The target was a DUF4258 domain-containing protein from Clostridia.

Target sequence: MALSIEEIRKFVNERKIKWRAHMLQRMRERNITRENVIECILKGEIIEQYENDYPYPSCLISWVPKNGSPLHVVCAVGDGFLWLITAYFPSEDEWMIDFKTRRK

Starting minibinder sequence: QRERERERERERDFRRYSEDETRHEDQRFLNFAQAIAADYLRSRSGSAAGRSAASSILLAVAQHPDDLELIFLLLQKLEREGGIKLPNFL

The two are predicted to dock like this:
């Protein structure tokens, strides 16, 4: 099932978020803050859907702040929660300048 | 060029994460947090603030094991208040 950004934001607003250890490790390694992640979800958009290969459907959200670094967040929805899986700063070597379209 | 290739590999590897592997990482994190806190409390040279943070971690692991963000924040507090450097947990 494809995920809706409005459904995802509803989970954030209801504080139904589960932070996986993988996500927390990446945040520590890359100096990604909790605020960075929440802003990405609340202001970004879903650019890829991963609905077929996991126990829960997941998606990739992209946000390019006006004065900051682009951020990508992967999350899943299942068992009544939003699961935060990983985050990273996308590279221009892999993504077009909009950080939504993969380079070939 | 290597950074580019590594980011692509991480992205693809992440798509292969199963729920079982993710639960395993969560359990390792919980075990790590418990061990760090317990070791700190066994030290007789710990500060009062550090011992308070360590006790809170043990309580959180016991009562809120699925609130990994809480436990992570408490570990950061232990690092600051206890004067220790946390090793990598994954």

All structures and binding outcomes described here came from computation, and none was measured.

The first mutant, Asp26→Glu in the binder's helix 2, gave a predicted loss against the starting design, which remained the incumbent. Asp26 had formed a salt bridge with target Arg20 and a hydrogen bond to the backbone of target Ala21. Glutamate made no lasting contact, and the binder shifted, its Glu25 pairing with Arg20 instead. Since the charge was unchanged, the extra methylene probably carried the carboxylate out of position.

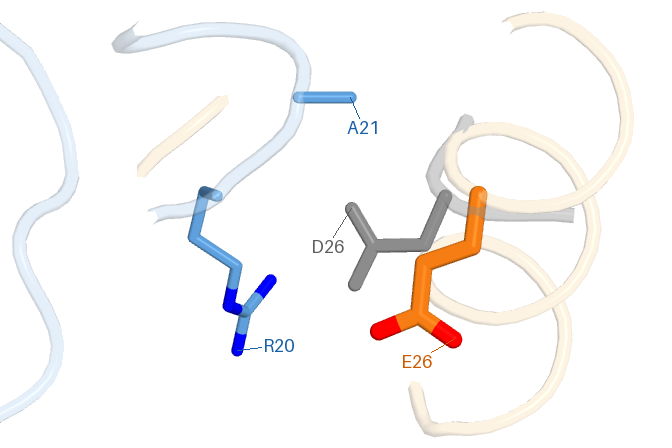
Asp26→Glu, with the old side chain in gray, the new one in orange, and target Arg20 and Ala21 in blue. Throughout, dashed lines are the polar contacts of just the one model drawn; the text counts only contacts that most of the models share.

Combining Phe14→Ala, Glu19→Arg and Phe72→Tyr left predicted binding about level. In helix 1, Phe14 had rested against target Val74, whereas alanine met target Thr86. Arginine at position 19 of helix 2 gave up a salt bridge to target Arg20 and packing against target Pro55. In helix 4, Tyr72 covered target Leu24 and Arg28 as phenylalanine had. The incumbent stood.

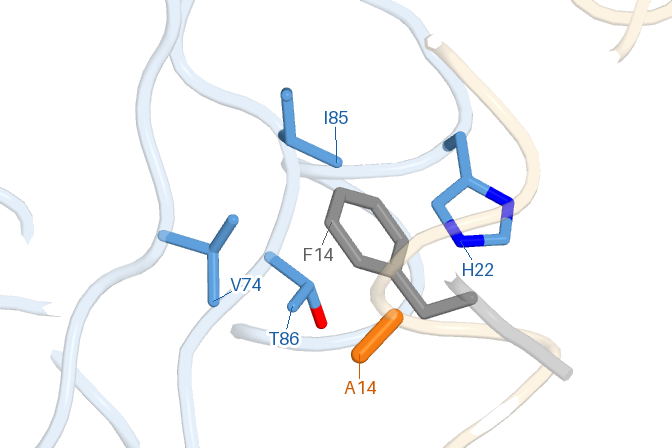
Phe14→Ala beside target His22, Val74, Ile85 and Thr86.

A mutant bearing Arg8→Ala, Phe14→Val and Asp66→Gly was predicted to be neutral and was set aside. Position 8 in helix 1 had no steady partner in either form, and Val14 lost the contact with target Val74. Glycine reduced the salt bridge between loop residue 66 and target Lys18 to a glancing touch, suggesting that this ion pair was dispensable.

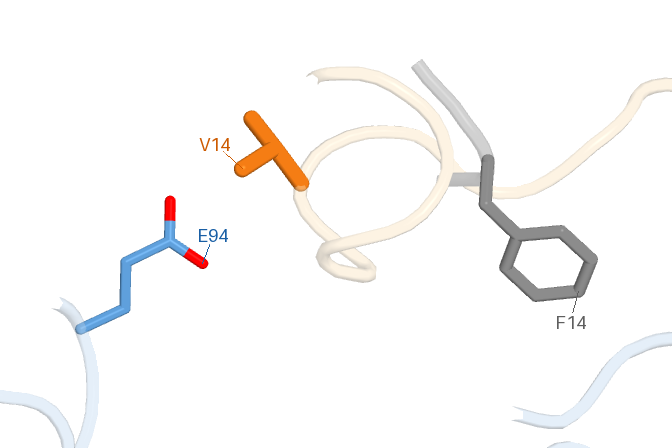
Phe14→Val near target Glu94, with the old binder superimposed on the new pose.

Leu68→Val, in helix 4, brought a predicted loss. Leucine had lain against target Arg20 and Ala21, but the shorter valine reached only Ala21. Elsewhere, binder Phe14 and Asp66 parted from their target partners. Leucine's reach probably helped seat the binder, although valine's lower preference for helices may also have mattered.

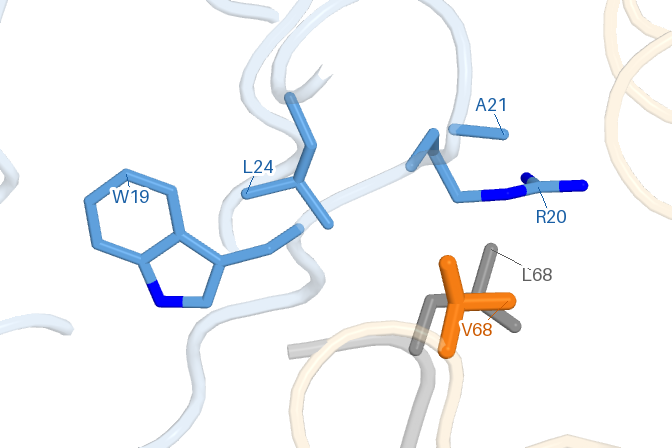
Leu68→Val among target Trp19, Arg20, Ala21 and Leu24.

On its own, Phe14→Ala made no appreciable difference to the prediction, and the incumbent was retained. The packing against target Val74 vanished with nothing in its place, so the aromatic ring appeared to contribute little despite lying at the interface.

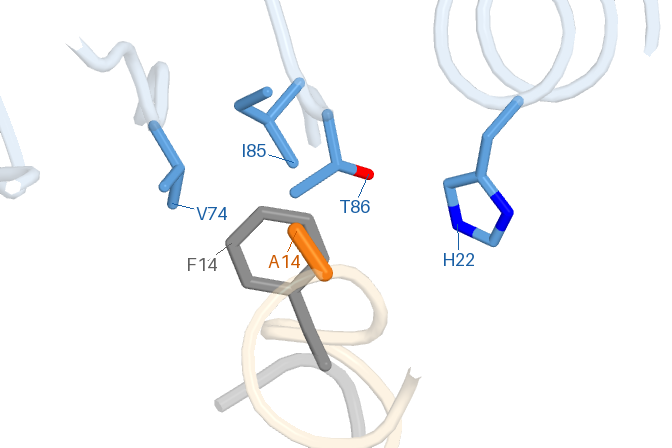
The single Phe14→Ala substitution, with target His22, Val74, Ile85 and Thr86.

A large predicted loss followed Asp26→Ile. The mutant could not be placed reliably on the target, so its contacts were unknown. An isoleucine side chain can neither pair with target Arg20 nor accept a hydrogen bond from the backbone of target Ala21, and it may have left those polar groups unsatisfied.

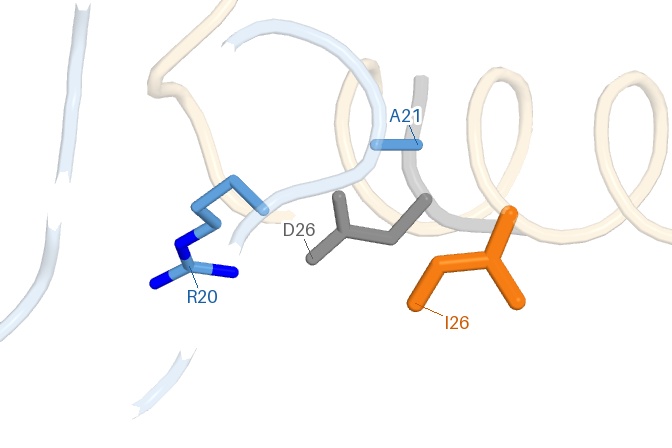
Asp26→Ile next to target Arg20 and Ala21.

Together, Phe14→Tyr, Glu69→Arg and Glu79→Lys produced a large predicted loss, with no dependable model of the complex. In the incumbent's helix 4, Glu69 had hydrogen-bonded to target Trp19 and formed a salt bridge with target Arg34, while Glu79 had paired with target Arg28. Presenting positive charges to those arginines was a plausible cause, but no single substitution could be blamed.

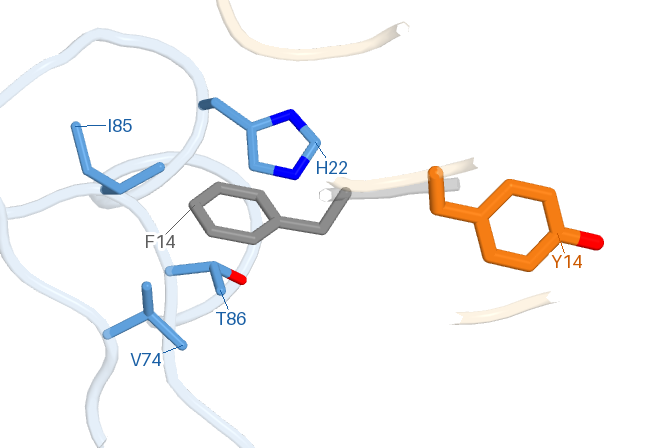
Phe14→Tyr near target His22, Val74, Ile85 and Thr86, with the mutant superimposed on the earlier design's pose.

With Leu90→Arg, at the binder's C terminus, predicted binding was essentially unchanged. Leucine had leaned on target Gln25, whereas arginine sat near the like charge of target Arg26. A mobile, solvated chain end may have softened the repulsion. The substitution was not kept.

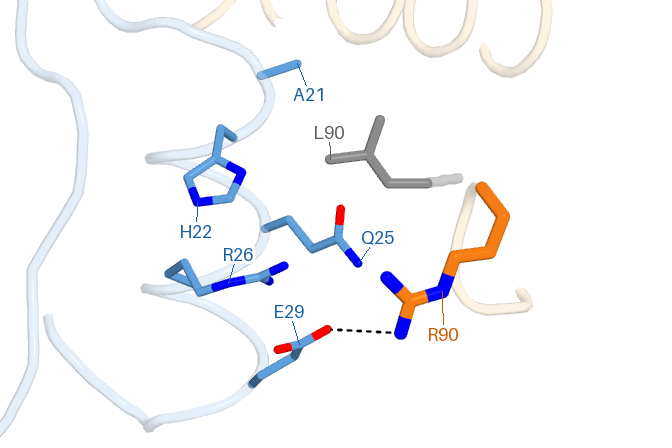
Leu90→Arg with target Ala21, His22, Gln25, Arg26 and Glu29.

The mutant combining Glu11→Met, Glu19→Ile and Asp26→Asn suffered a large predicted loss. Position 11 in helix 1, previously unengaged, grazed target Tyr88. Ile19 lost the salt bridge to target Arg20 and only brushed target Pro55. Asn26 kept the hydrogen bond to target Ala21 but lacked the charge to pair with Arg20, and the binder shifted. Because Glu19 had earlier been replaced without evident cost, suspicion fell on Asp26→Asn, though it was never tested alone.

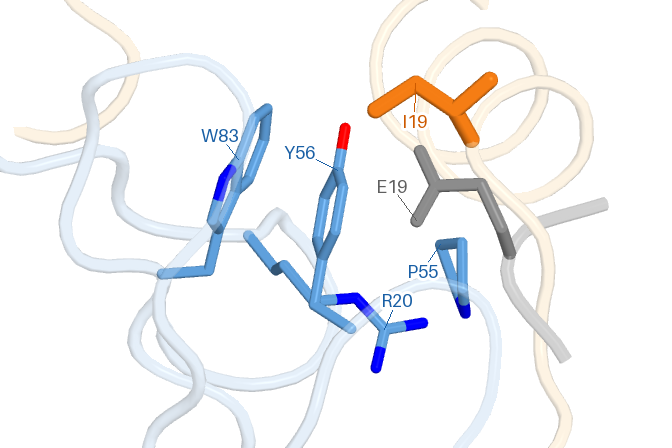
Glu19→Ile beside target Arg20, Pro55, Tyr56 and Trp83.

Asp26→Trp led to a large predicted loss, and no trustworthy bound arrangement emerged. The bulky, uncharged indole presumably could not reproduce aspartate's hold on target Arg20 and Ala21. Taken with glutamate, isoleucine and asparagine, it pointed to a site that required both short reach and negative charge.

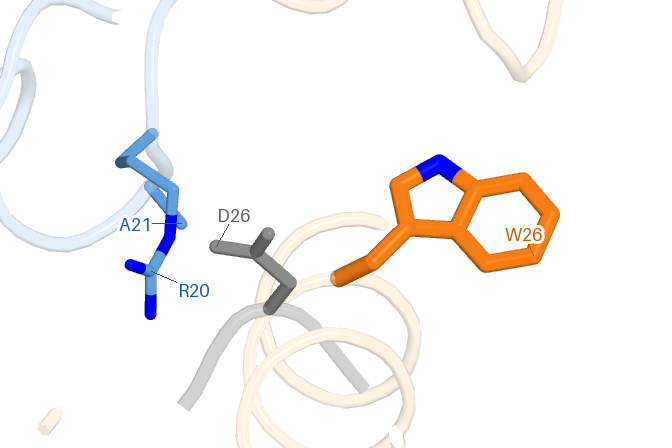
Asp26→Trp next to target Arg20 and Ala21.

Neither a predicted gain nor a loss came of Arg15→Ala in helix 1. Position 15 had no persistent target contact before or after, consistent with that indifference. Binder Phe14 picked up packing against target Tyr88, but the starting design remained the incumbent.

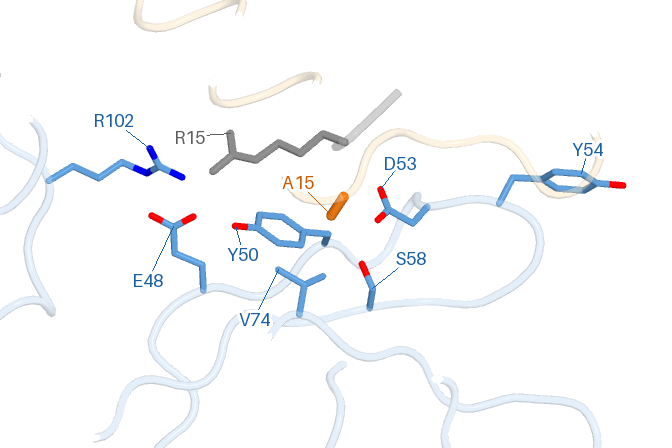
Arg15→Ala with target residues including Glu48, Tyr50, Asp53 and Tyr54.

Phe14→Ala, Phe72→Tyr and Gln76→Leu jointly yielded a predicted gain, and this mutant became the incumbent. Ala14 let go of target Val74, and Tyr72 preserved the packing against target Leu24 and Arg28. In helix 4, Leu76 lightly touched Arg28, where glutamine had made no steady contact. The other substitutions had already appeared in neutral mutants, making Leu76 a candidate, but its effect was not isolated and so faint a contact hardly explained the gain.

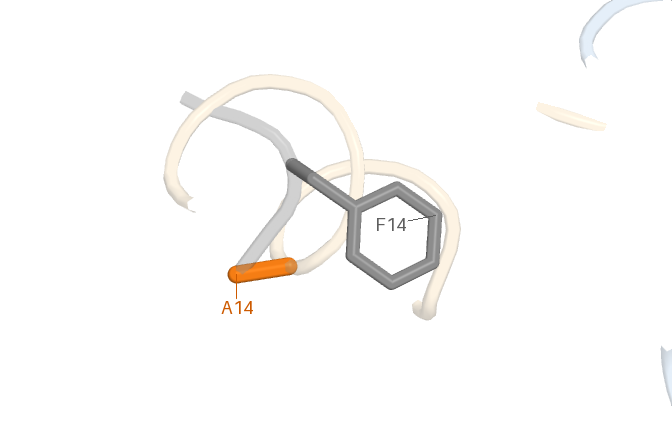
Phe14→Ala, with the old binder superimposed on the new pose and no target residue near enough to show.

Against the new incumbent, Glu19→Arg left the prediction much the same and was not adopted. In this background Glu19 already lacked a stable partner, so there may have been little to lose. Arginine skimmed target Tyr56, and the binder moved, bringing its Arg15 against target Val74.

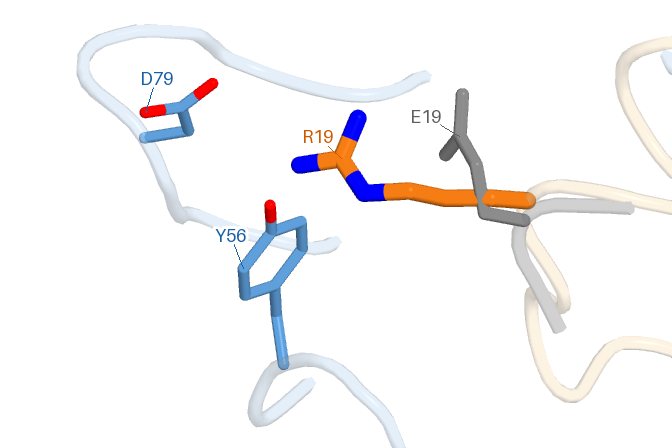
Glu19→Arg near target Tyr56 and Asp79.

Predicted binding held steady under Arg16→His, Tyr17→Leu and Phe29→Tyr. Position 16 in helix 1 traded packing against target Ile85 for a hydrogen bond to target Asp53, and loop position 17 moved from target Tyr54 and Pro55 to target His22. In helix 2, Tyr29 lay against target Ala21 and Leu24, like the phenylalanine before it. The binder resettled, its Arg8 pairing with target Glu94, but these exchanges did not displace the incumbent.

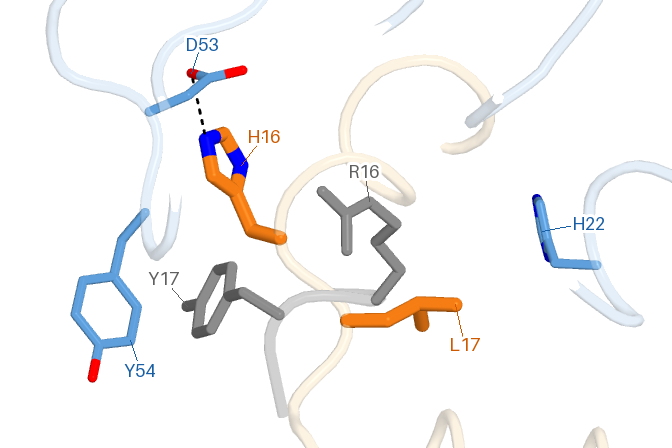
Arg16→His and Tyr17→Leu near target His22, Asp53 and Tyr54, with the old binder superimposed on the new pose.

For Arg16→Glu, Leu68→Tyr and Glu69→Asn, the result was a large predicted loss. The binder shifted, Glu16 lost touch with target Ile85, and Tyr68 met target Arg20 but no longer Ala21. Asn69 still rested against target Trp19, yet lacked glutamate's hydrogen bond to it and the salt bridge to target Arg34. The earlier losses involving positions 68 and 69 implicated helix 4, without separating the contributions.

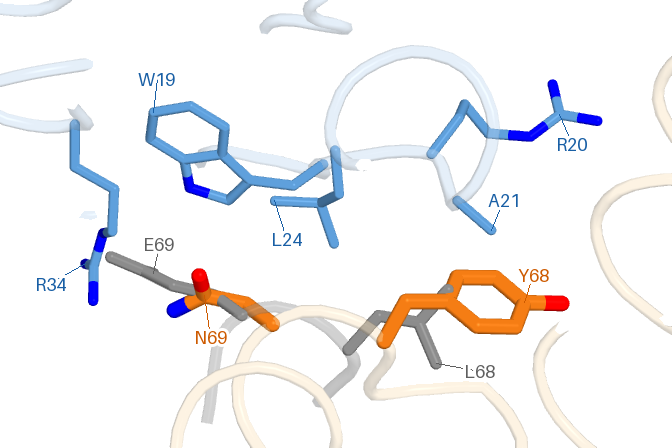
Glu69→Asn and Leu68→Tyr among target Trp19, Arg20, Ala21, Leu24 and Arg34.

Thr22→Ile, in helix 2, delivered a predicted gain and was carried into the incumbent. Threonine had packed against target Arg20, and isoleucine extended that contact to target His22. As the binder repositioned, its Glu19 met target Tyr54 and its Glu25 met target His22. A larger, nonpolar side chain probably suited the arginine's aliphatic stem and the histidine ring, although the new orientation may have shared in the benefit.

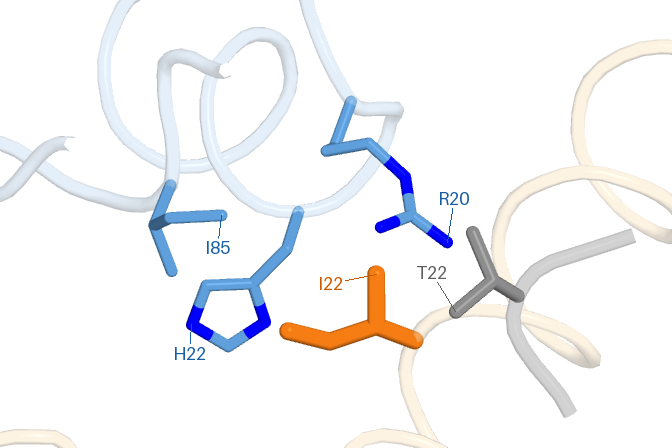
Binder Thr22→Ile beside target Arg20, His22 and Ile85.

Adding Phe29→Tyr alone gave a predicted gain and a new incumbent. The ring covered target Ala21 and Leu24 as before, while a backbone hydrogen bond appeared between binder Phe89 and target Gln25. The added hydroxyl had no evident target partner, so its effect may have been indirect. The same substitution had been part of a neutral mutant, suggesting that its value depended on the surrounding sequence.

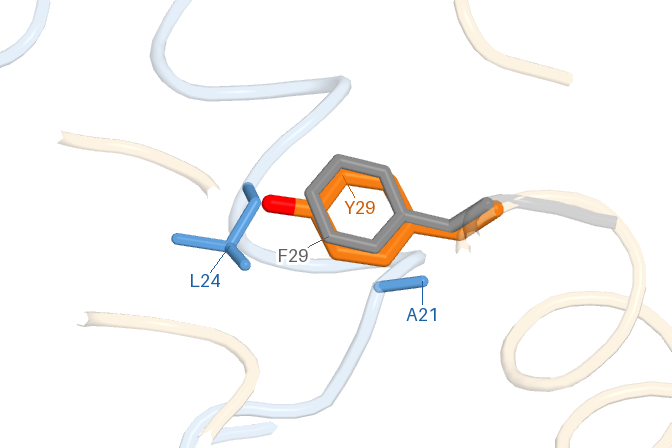
Phe29→Tyr against target Ala21 and Leu24.

The best design overall carried Phe14→Ala, Thr22→Ile, Phe29→Tyr, Phe72→Tyr and Gln76→Leu. It showed a large predicted gain over the start, and its interface was modelled with confidence.

Final sequence: QRERERERERERDARRYSEDEIRHEDQRYLNFAQAIAADYLRSRSGSAAGRSAASSILLAVAQHPDDLELIYLLLLKLEREGGIKLPNFL

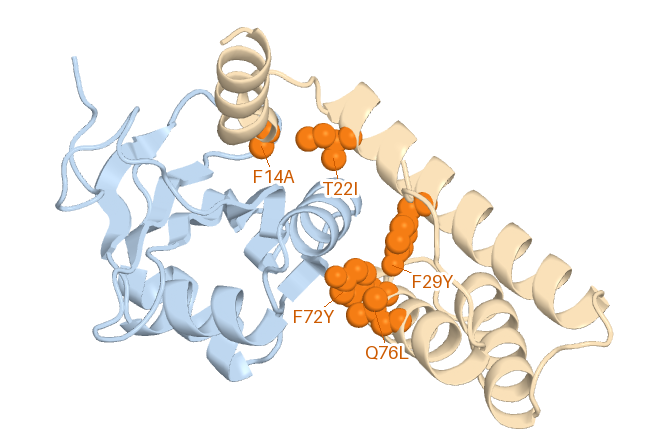
The whole final complex, with the target in pale blue, the binder in pale orange and side chains that differ from the start as orange spheres.

The predictions favored a binder whose helices 2 and 4 gripped the target from Trp19 to Arg34, offering acidic groups to its arginines and nonpolar surface to its Ala21 and Leu24. The clearest requirement was aspartate at binder position 26, short and charged, engaging target Arg20 and the adjoining backbone. Around it, the preferred binder residues were isoleucine over threonine at 22, leucine over valine at 68 and, in the final background, tyrosine over phenylalanine at 29. Glutamates at 69 and 79, facing target Arg34 and Arg28, appeared worth keeping, as did Tyr72 and Leu76, though that evidence came only from combined substitutions.

Binder positions 14, 15 and 90 tolerated the single substitutions tried, as did position 19, and the salt bridge from position 66 seemed optional. The predictions argued against lengthening or neutralizing Asp26, shortening Leu68, and turning the acidic face of helix 4 positive opposite the target's arginines.